# Design review: a minibinder against FN0909

The target is the MPN domain of UPF0758 protein FN0909 from *Fusobacterium nucleatum* subsp. *nucleatum*.

Target sequence: KISNKDILLKYLRNKIGYEEIEKFYVIYLSSSNEVIEFEENSVGTLDRSSVYPREIYKKVINLNAKSIILAHNHPSDNITPSKSDIELTNEIAKGLKNFGALLIEHIIITKNSYFSFLEEGLI

Starting binder sequence: SKEKAVEAVKSILEDFLKGEDPKEAFEELKKYFDPYAYIGVFLFYKDGKRSPKGREEFIKLAKEYIEENS

This is the structural model for those sequences.
């Protein structure tokens, strides 16, 4: 298949890449990769403590989603995932497998760049 | 193939401009785009139905893709 990650990245940069606070989004996908829902899971806080894996799992079950993509921005323009980003990503990936679903990507998007957990082998 | 992917994007754009449902064109796109590309096009398309700014951005995306890959 033809790969063009740039289109998704352009969408995410336009949508959240210029936000002044860290915001977390989840894209919920069907088994045929149709977007069921694109939802913000953050609440204008000083950090991303509003991201709760349990709430993501509830949505996956309720929507009958088969996979998800995580995305968030770094207002600092630094694409390096924090230890907390990595730990949260691993926790969500493990939990989704227990429900027969899959975390297929986590993108950190900034004004000028991005980081892909999948490309870097972290998932 | 690259040519088939471009044709699918053209079909989506044509359906969008006519106000028609591009469902069949999106099914064709899925054959040639990986999930990230397909999802990206779909998200732009969905925003394109919601606002004048989204419409402008989707049309720009589709036209640029067609031009750059033709």
């Amino acid at each position: 298949k033809i790969s063009n990650k740039d289109i998704l990245l352009k969408y995410l940069r336009n949508k959240i890449g210029y936000e002044e606070i860290e915001k977390f989004y989840v894209i919920y996908l069907s088994s045929s990769n149709e977007v069921i829902e694109f939802e913000e899971n953050s609440v204008g806080t000083l950090d991303r403590s509003s991201v709760y894996p349990r709430e993501i799992y509830k949505k996956v079950i309720n929507l009958n989603a088969k996979s998800i993509i995580l995305a968030h921005n770094h207002p600092s323009d630094n694409i390096t995932p924090s230890k907390s980003d990595i730990e949260l990503t691993n926790e969500i990936a493990k939990g989704l497998k227990n429900f027969g679903a899959l975390l297929i990507e986590h993108i950190i998007i900034t004004k000028n760049s991005y980081f892909s957990f999948l490309e870097e082998g972290l998932i | 193939s690259k040519e088939k992917a471009v044709e699918a994007v053209k079909s989506i754009l044509e359906d969008f401009l006519k106000g028609e449902d591009p469902k069949e064109a999106f099914e064709e796109l899925k054959k040639y785009f990986d999930p990230y590309a397909y999802i990206g096009v779909f998200l732009f398309y969905k925003d394109g139905k919601r606002s004048p700014k989204g419409r402008e951005e989707f049309i720009k995306l589709a036209k640029e893709y067609i031009e750059e890959n033709s």

All structures and binding outcomes here are predictions from a modelled interface, not measurements.

## 1. V41M

Binder Val41, in helix 3, rested against target Ile7. With V41M the design was predicted to bind more tightly and became the incumbent, the best design so far. Met41 only grazed Ile7, so the contacts did not explain the gain.

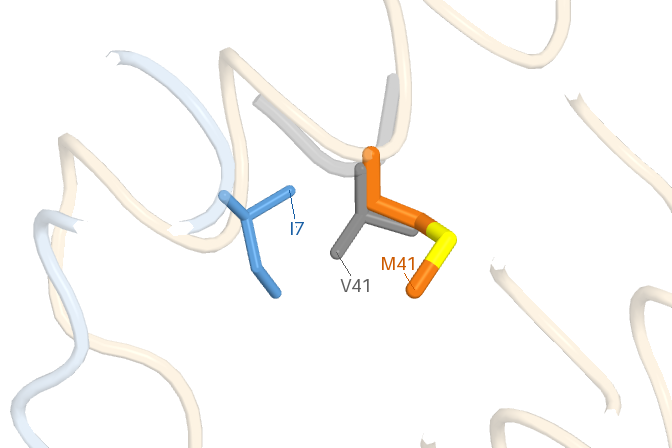
V41M beside target Ile7, with the old side chain in gray, the new one in orange and the target in blue. Here and below, any dashes link polar atoms that lie close in one sampled model; the text counts only contacts that most of the models share.

## 2. E27K and L43T

Binder Glu27, in helix 2, lay near the like charge of target Glu34, while Leu43 in helix 3 touched target Tyr11, Val35 and Phe38. The modelled interaction got weaker, and the incumbent stayed. Lys27 found no steady partner, Thr43 lost Val35, and binder Lys30 lost a salt bridge to Glu34. Small, polar threonine probably suited the hydrophobic patch less well, though neither change was tested alone.

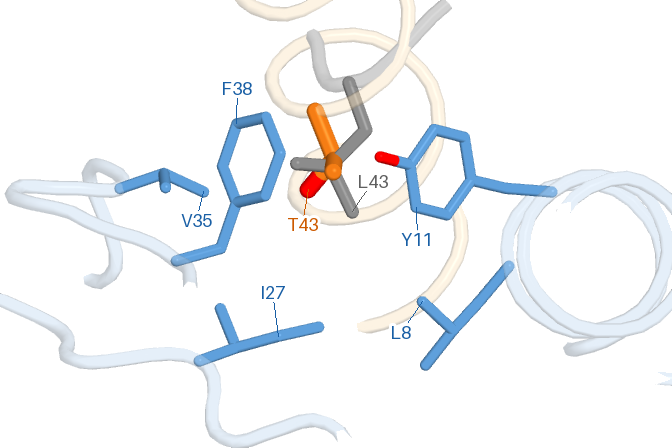
L43T among target Tyr11, Val35 and Phe38.

## 3. L43Y and F44Y

Tyrosines replaced binder Leu43, on that hydrophobic patch, and Phe44, which lay against target Ile7, Lys10 and Tyr11. This variant was predicted to bind far more weakly and was dropped. Its placement on the target was too uncertain to read contacts from. Crowding at position 43 was one possible cause.

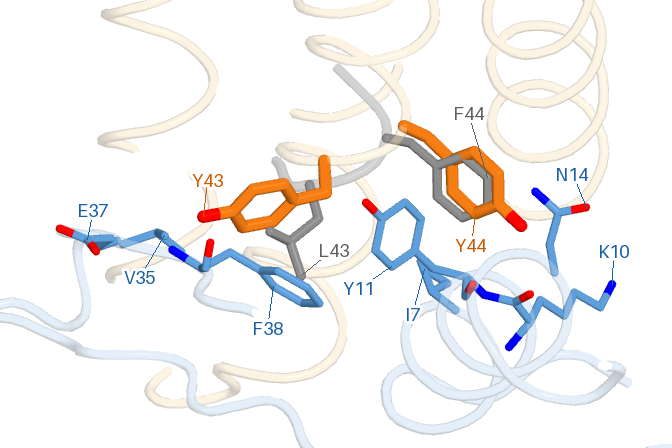
L43Y and F44Y with target Ile7, Lys10, Tyr11, Val35 and Phe38.

## 4. Y38F and D47R

In binder helix 3, Tyr38 brushed target Asn33 and Glu34, while Asp47 hydrogen-bonded to target Tyr11 and formed a salt bridge with Lys15. The changes made the modelled interaction much weaker and were not kept. Phe38 still brushed Asn33, and Arg47 touched Tyr11 but made neither polar link. Putting a positive charge near Lys15 was the likelier problem.

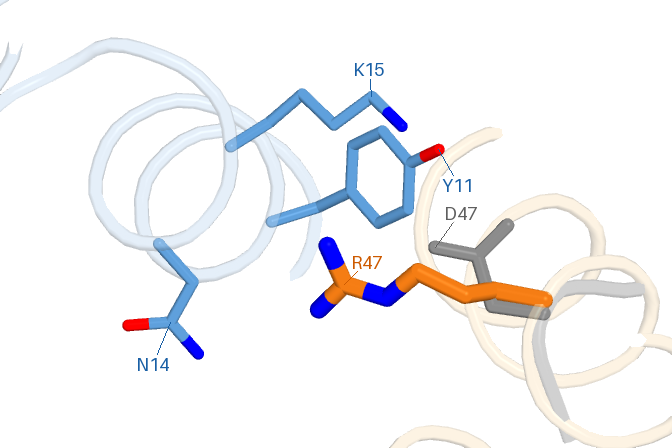
D47R near target Tyr11, Asn14 and Lys15.

## 5. A5L and Y65N

Binder Ala5 in helix 1 and Tyr65 in helix 4 each made only glancing contact with target Ile2. Predicted binding was far weaker after the changes, so the incumbent stood. Leu5 had no steady target contact, Asn65 remained marginal, and contacts shifted at binder Phe33, Tyr36 and Tyr38. The direct contacts did not explain so large a loss; the binder's own packing may have been disturbed.

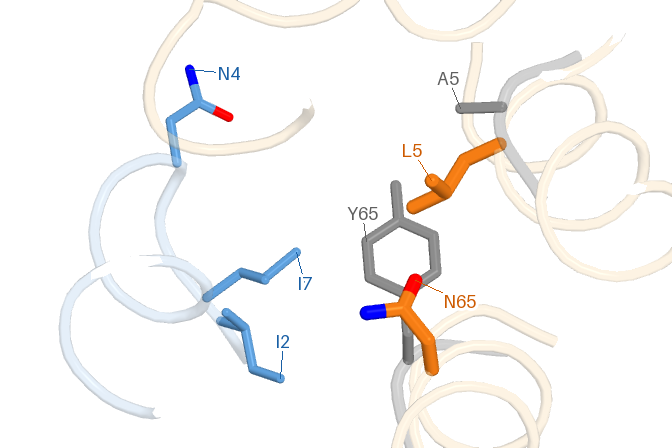
Y65N and A5L with target Ile2, Asn4 and Ile7.

## 6. F33I and F44W

Binder Phe33, in a loop, touched target Ile7, and Phe44 touched target Ile7, Lys10 and Tyr11. The variant was predicted to bind more tightly, and both changes joined V41M in the incumbent. Ile33 had no steady partner, but Trp44 hydrogen-bonded to the Ile7 backbone and lay along target Lys10, Tyr11 and Asn14. Binder Glu57 also gained a hydrogen bond to Asn14. The indole, with its broad face and NH donor, plausibly helped, though its share was not isolated.

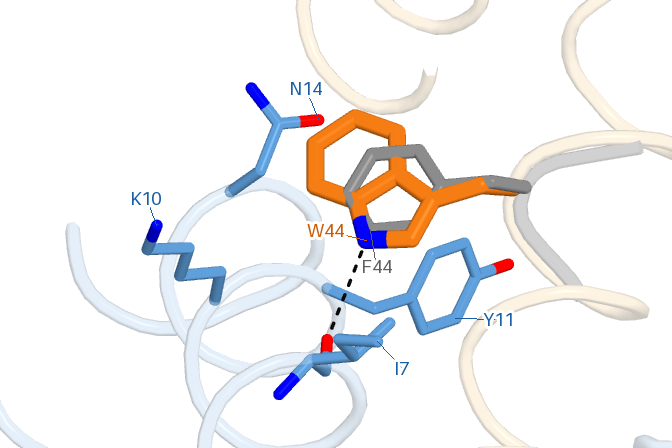
F44W against target Ile7, Lys10, Tyr11 and Asn14.

## 7. A37N and F42Q

In binder helix 3, Ala37 scarcely reached target Asn4 and Ile7, and Phe42 leaned on target Val35. The modelled interaction got stronger, and both changes were carried forward. Asn37 hydrogen-bonded to the target backbone at Asn4, Asp6 and Ile7, where a loop enters a helix. Gln42 did likewise at target loop residues Asn33 and Val35. Both amides appeared to satisfy exposed backbone groups, and either or both could have produced the gain.

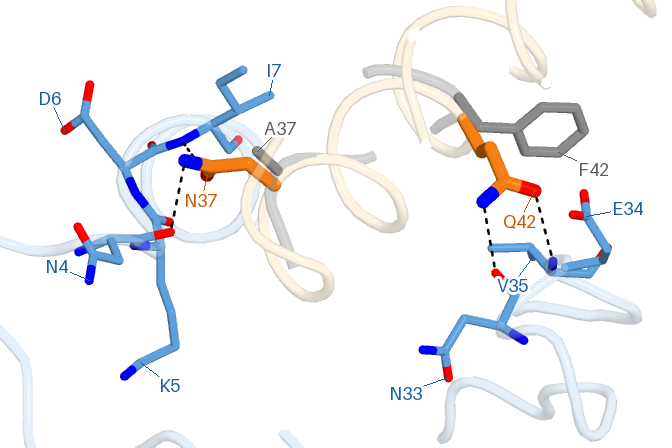
A37N and F42Q with target Asn4, Asp6, Ile7, Asn33 and Val35.

## 8. N37L and W44T

Binder Asn37 and Trp44 both hydrogen-bonded to the target backbone around Ile7, and Trp44 also covered target Lys10, Tyr11 and Asn14. With both replaced, the design was predicted to bind far more weakly and was set aside. Leu37 touched target Asn4 and Ile7 without hydrogen bonds, and Thr44 hardly reached the helix. Losing backbone bonds and aromatic surface together was the likely cost.

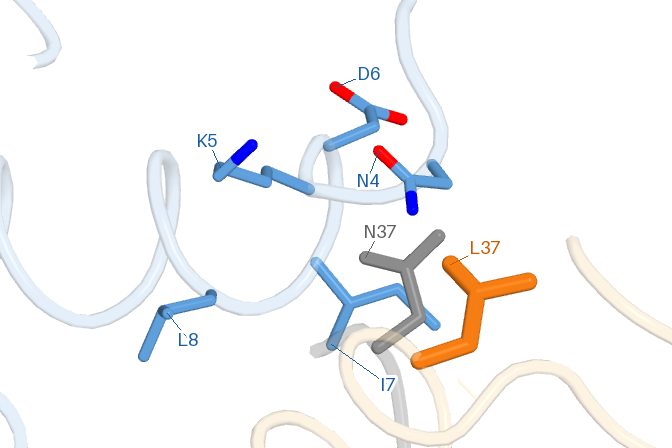
N37L beside target Asn4 through Leu8.

## 9. K30E and I33M

Binder Lys30, in helix 2, formed a salt bridge with target Glu34, and Ile33 grazed target Ile7. Predicted binding was about the same, and the incumbent remained. Glu30 lost the bridge and only brushed target Ser32, while Met33 settled against Ile7. Either these contacts mattered little or their effects cancelled.

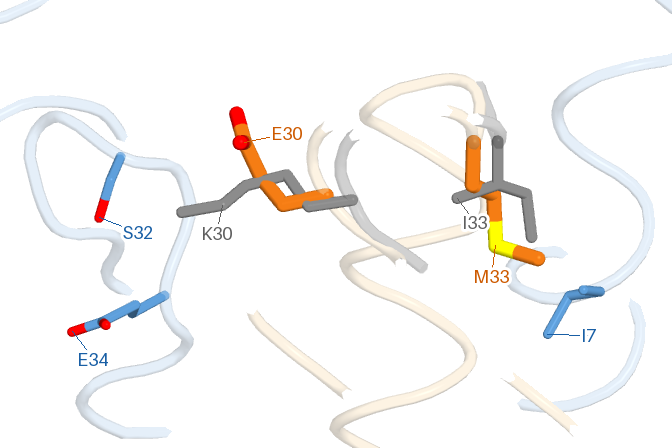
K30E and I33M with target Ile7, Ser32 and Glu34.

## 10. E27D and G40Q

Binder Glu27 sat near target Glu34, and Gly40 in helix 3 lightly touched target Ile7 and Leu8. The modelled interaction became far weaker, and neither change was kept. Asp27 preserved the like-charge pairing, while Gln40 pressed against Ile7 and Leu8, and binder Tyr36 lost contact with target Ile104 and Glu105. A long polar side chain in this close, hydrophobic spot probably displaced the helix.

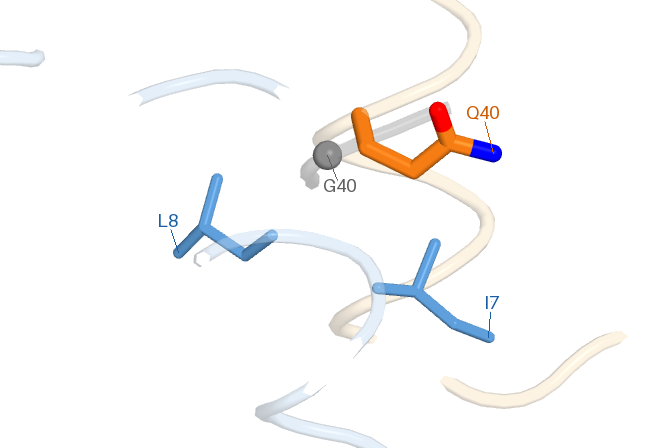
G40Q against target Ile7 and Leu8.

## 11. N37L and L43W

Binder Asn37 bonded to the target backbone, and Leu43 nestled among target Tyr11, Ile27, Val35 and Phe38. The variant was predicted to bind much more weakly and was discarded. Leu37 again lacked the hydrogen bonds, and Trp43 lost Val35. The large loss in both N37L variants suggested that the amide mattered, although tryptophan's bulk may also have hurt here.

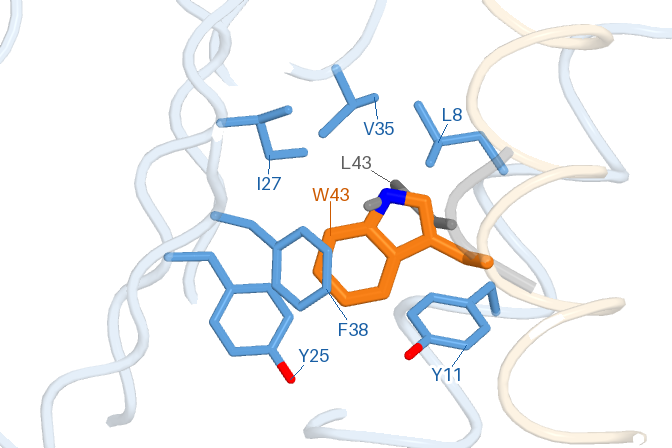
L43W among target Tyr11, Ile27, Val35 and Phe38.

## 12. I33M and D47E

Binder Ile33 skimmed target Ile7, while Asp47 engaged target Tyr11 and Lys15. The modelled interaction was essentially unchanged, leaving the incumbent in place. Met33 made fuller contact with Ile7, and Glu47 kept both the hydrogen bond and the salt bridge. Set beside D47R, this suggested that charge mattered more than length at position 47.

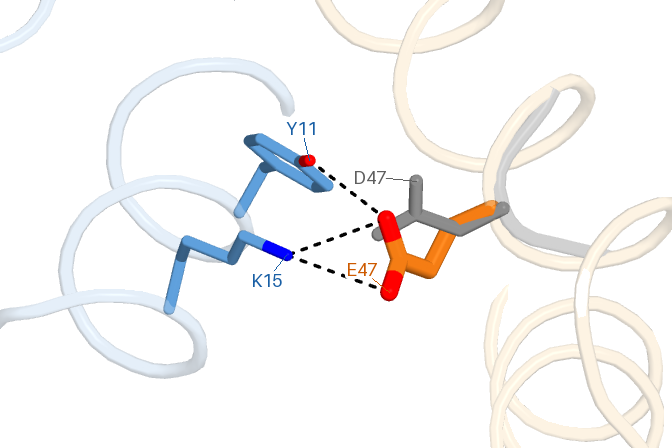
D47E with target Tyr11 and Lys15.

## 13. W44Y and E57H

Binder Trp44 lay along the target helix from Ile7 to Asn14, and Glu57 in helix 4 just reached Asn14. The variant was predicted to bind about as tightly and was not adopted. His57 had no steady contact, but Tyr44 covered target Ile7, Lys10 and Tyr11 and hydrogen-bonded to Asn14 and the Tyr11 backbone. Another polar aromatic apparently served here, which pointed to L43Y as the likelier liability in variant 3.

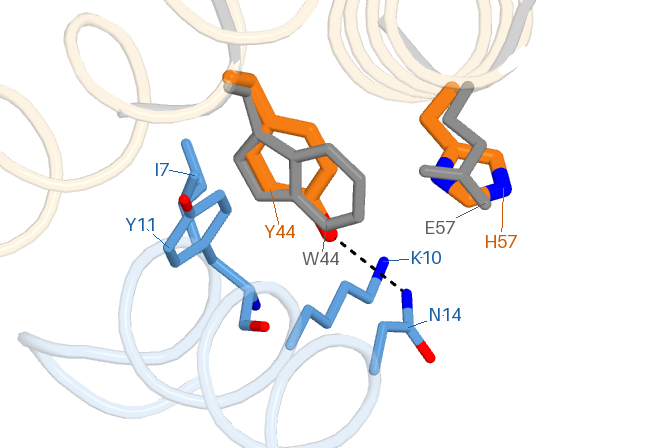
W44Y and E57H with target Ile7, Lys10, Tyr11 and Asn14.

## 14. K30D and Y36L

Binder Lys30 paired with target Glu34. Tyr36, in binder helix 3, touched target Lys5, Leu8, Ile69, Ile104, Glu105 and Leu118 and hydrogen-bonded to the Ile104 backbone. Predicted binding stayed about level, and the incumbent was retained. Asp30 lost the salt bridge, and Leu36 kept only Lys5 and Leu8. Tyrosine's wider reach seemed to contribute less than its contacts implied.

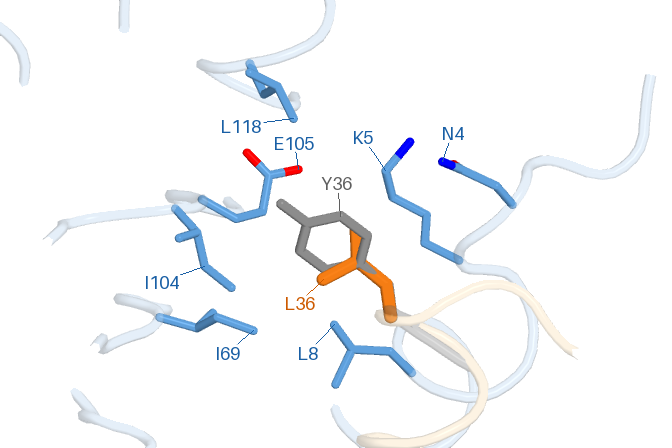
Y36L with target Lys5, Leu8, Ile69 and Ile104.

## 15. Y36P and G40Y

This variant replaced the widely connected binder Tyr36 along with Gly40, which faced target Ile7 and Leu8. The modelled interaction got far weaker, and the changes were dropped. Pro36 only grazed Leu8, while Tyr40 met target Ile7, Leu8, Tyr11, Ile27 and Ile69. Binder Asn37 lost its bond to target Asp6. As with G40Q, added bulk may have shifted helix 3, though proline could also have distorted it.

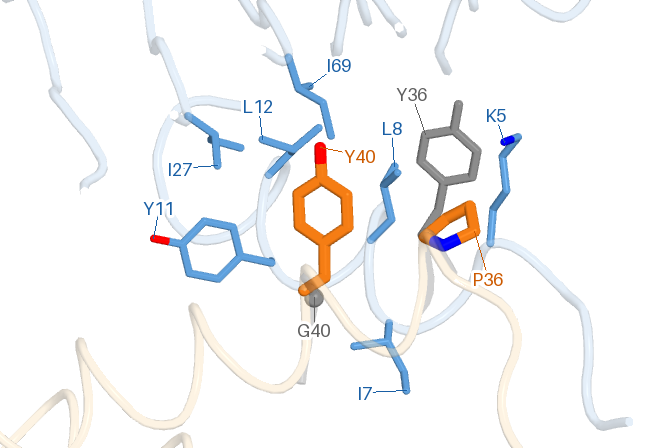
Y36P and G40Y with target Ile7, Leu8, Tyr11, Ile27 and Ile69.

## 16. E68Y

Binder Glu68, in helix 4, had marginal contact with target Lys10. E68Y left predicted binding about the same and was not kept. Tyr68 found no lasting partner, consistent with a position outside the main interface.

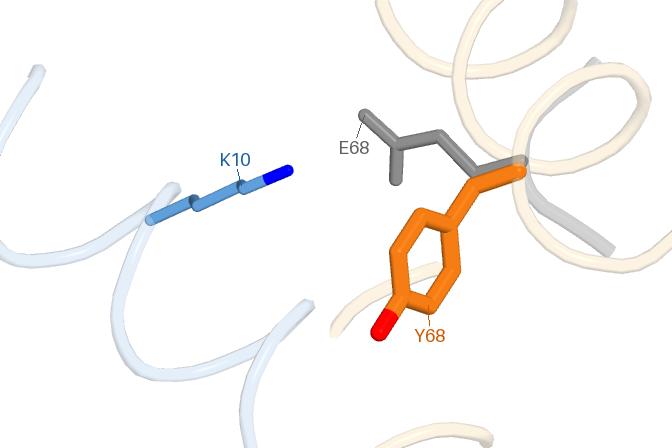
E68Y near target Lys10.

## 17. D47E and E68D

Binder Asp47 linked to target Tyr11 and Lys15, and Glu68 brushed target Lys10. The modelled interaction held roughly steady, so the incumbent stayed. Glu47 again preserved both polar links, while Asp68 made no steady contact. Either acid appeared adequate at position 47.

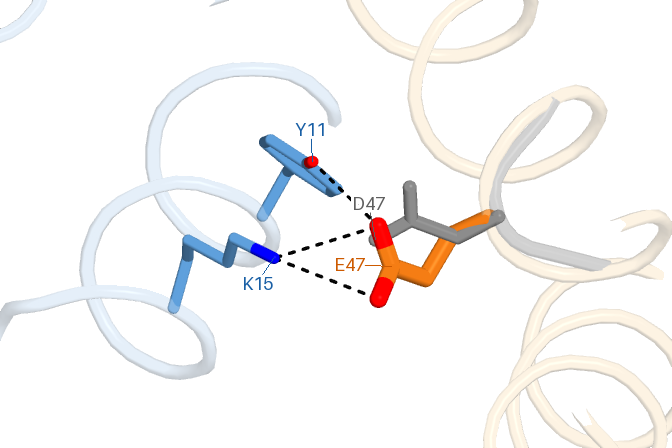
D47E beside target Tyr11 and Lys15.

## The final design and what the target wants

The best design was variant 7, carrying F33I, A37N, V41M, F42Q and F44W. It was predicted to bind far more tightly than the start, with a confidently modelled interface.

Final binder sequence: SKEKAVEAVKSILEDFLKGEDPKEAFEELKKYIDPYNYIGMQLWYKDGKRSPKGREEFIKLAKEYIEENS

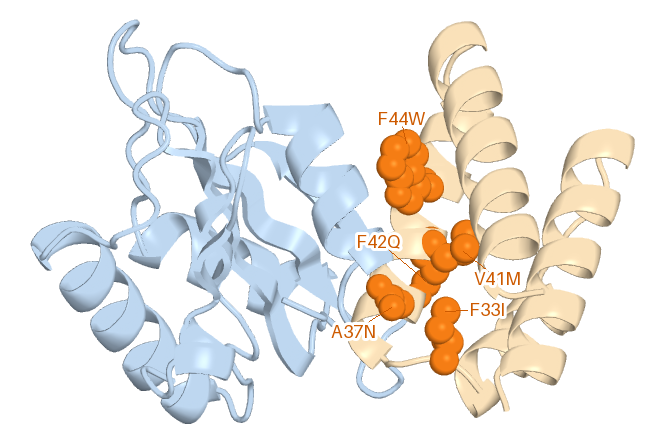
The final complex, with the target in pale blue, the binder in pale orange and side chains that differ from the start as orange spheres.

The predictions favored an interface carried by binder helix 3, although most changes came in pairs, so individual preferences are largely inferred. They favored amides at 37 and 42 to meet the target backbone, methionine over valine at 41, and leucine at 43 for the hydrophobic patch. Position 44 suited a hydrogen-bonding aromatic, tryptophan or tyrosine, and 47 suited either acid, facing target Tyr11 and Lys15. Binder position 36 accepted tyrosine or leucine, and 30, 33, 57 and 68 tolerated the changes tried.

The predictions argued against bulk in place of binder Gly40, leucine at 37, threonine or large aromatics at 43, a small residue at 44 and a positive charge at 47. Proline at 36 and the A5L and Y65N pair also accompanied large predicted losses.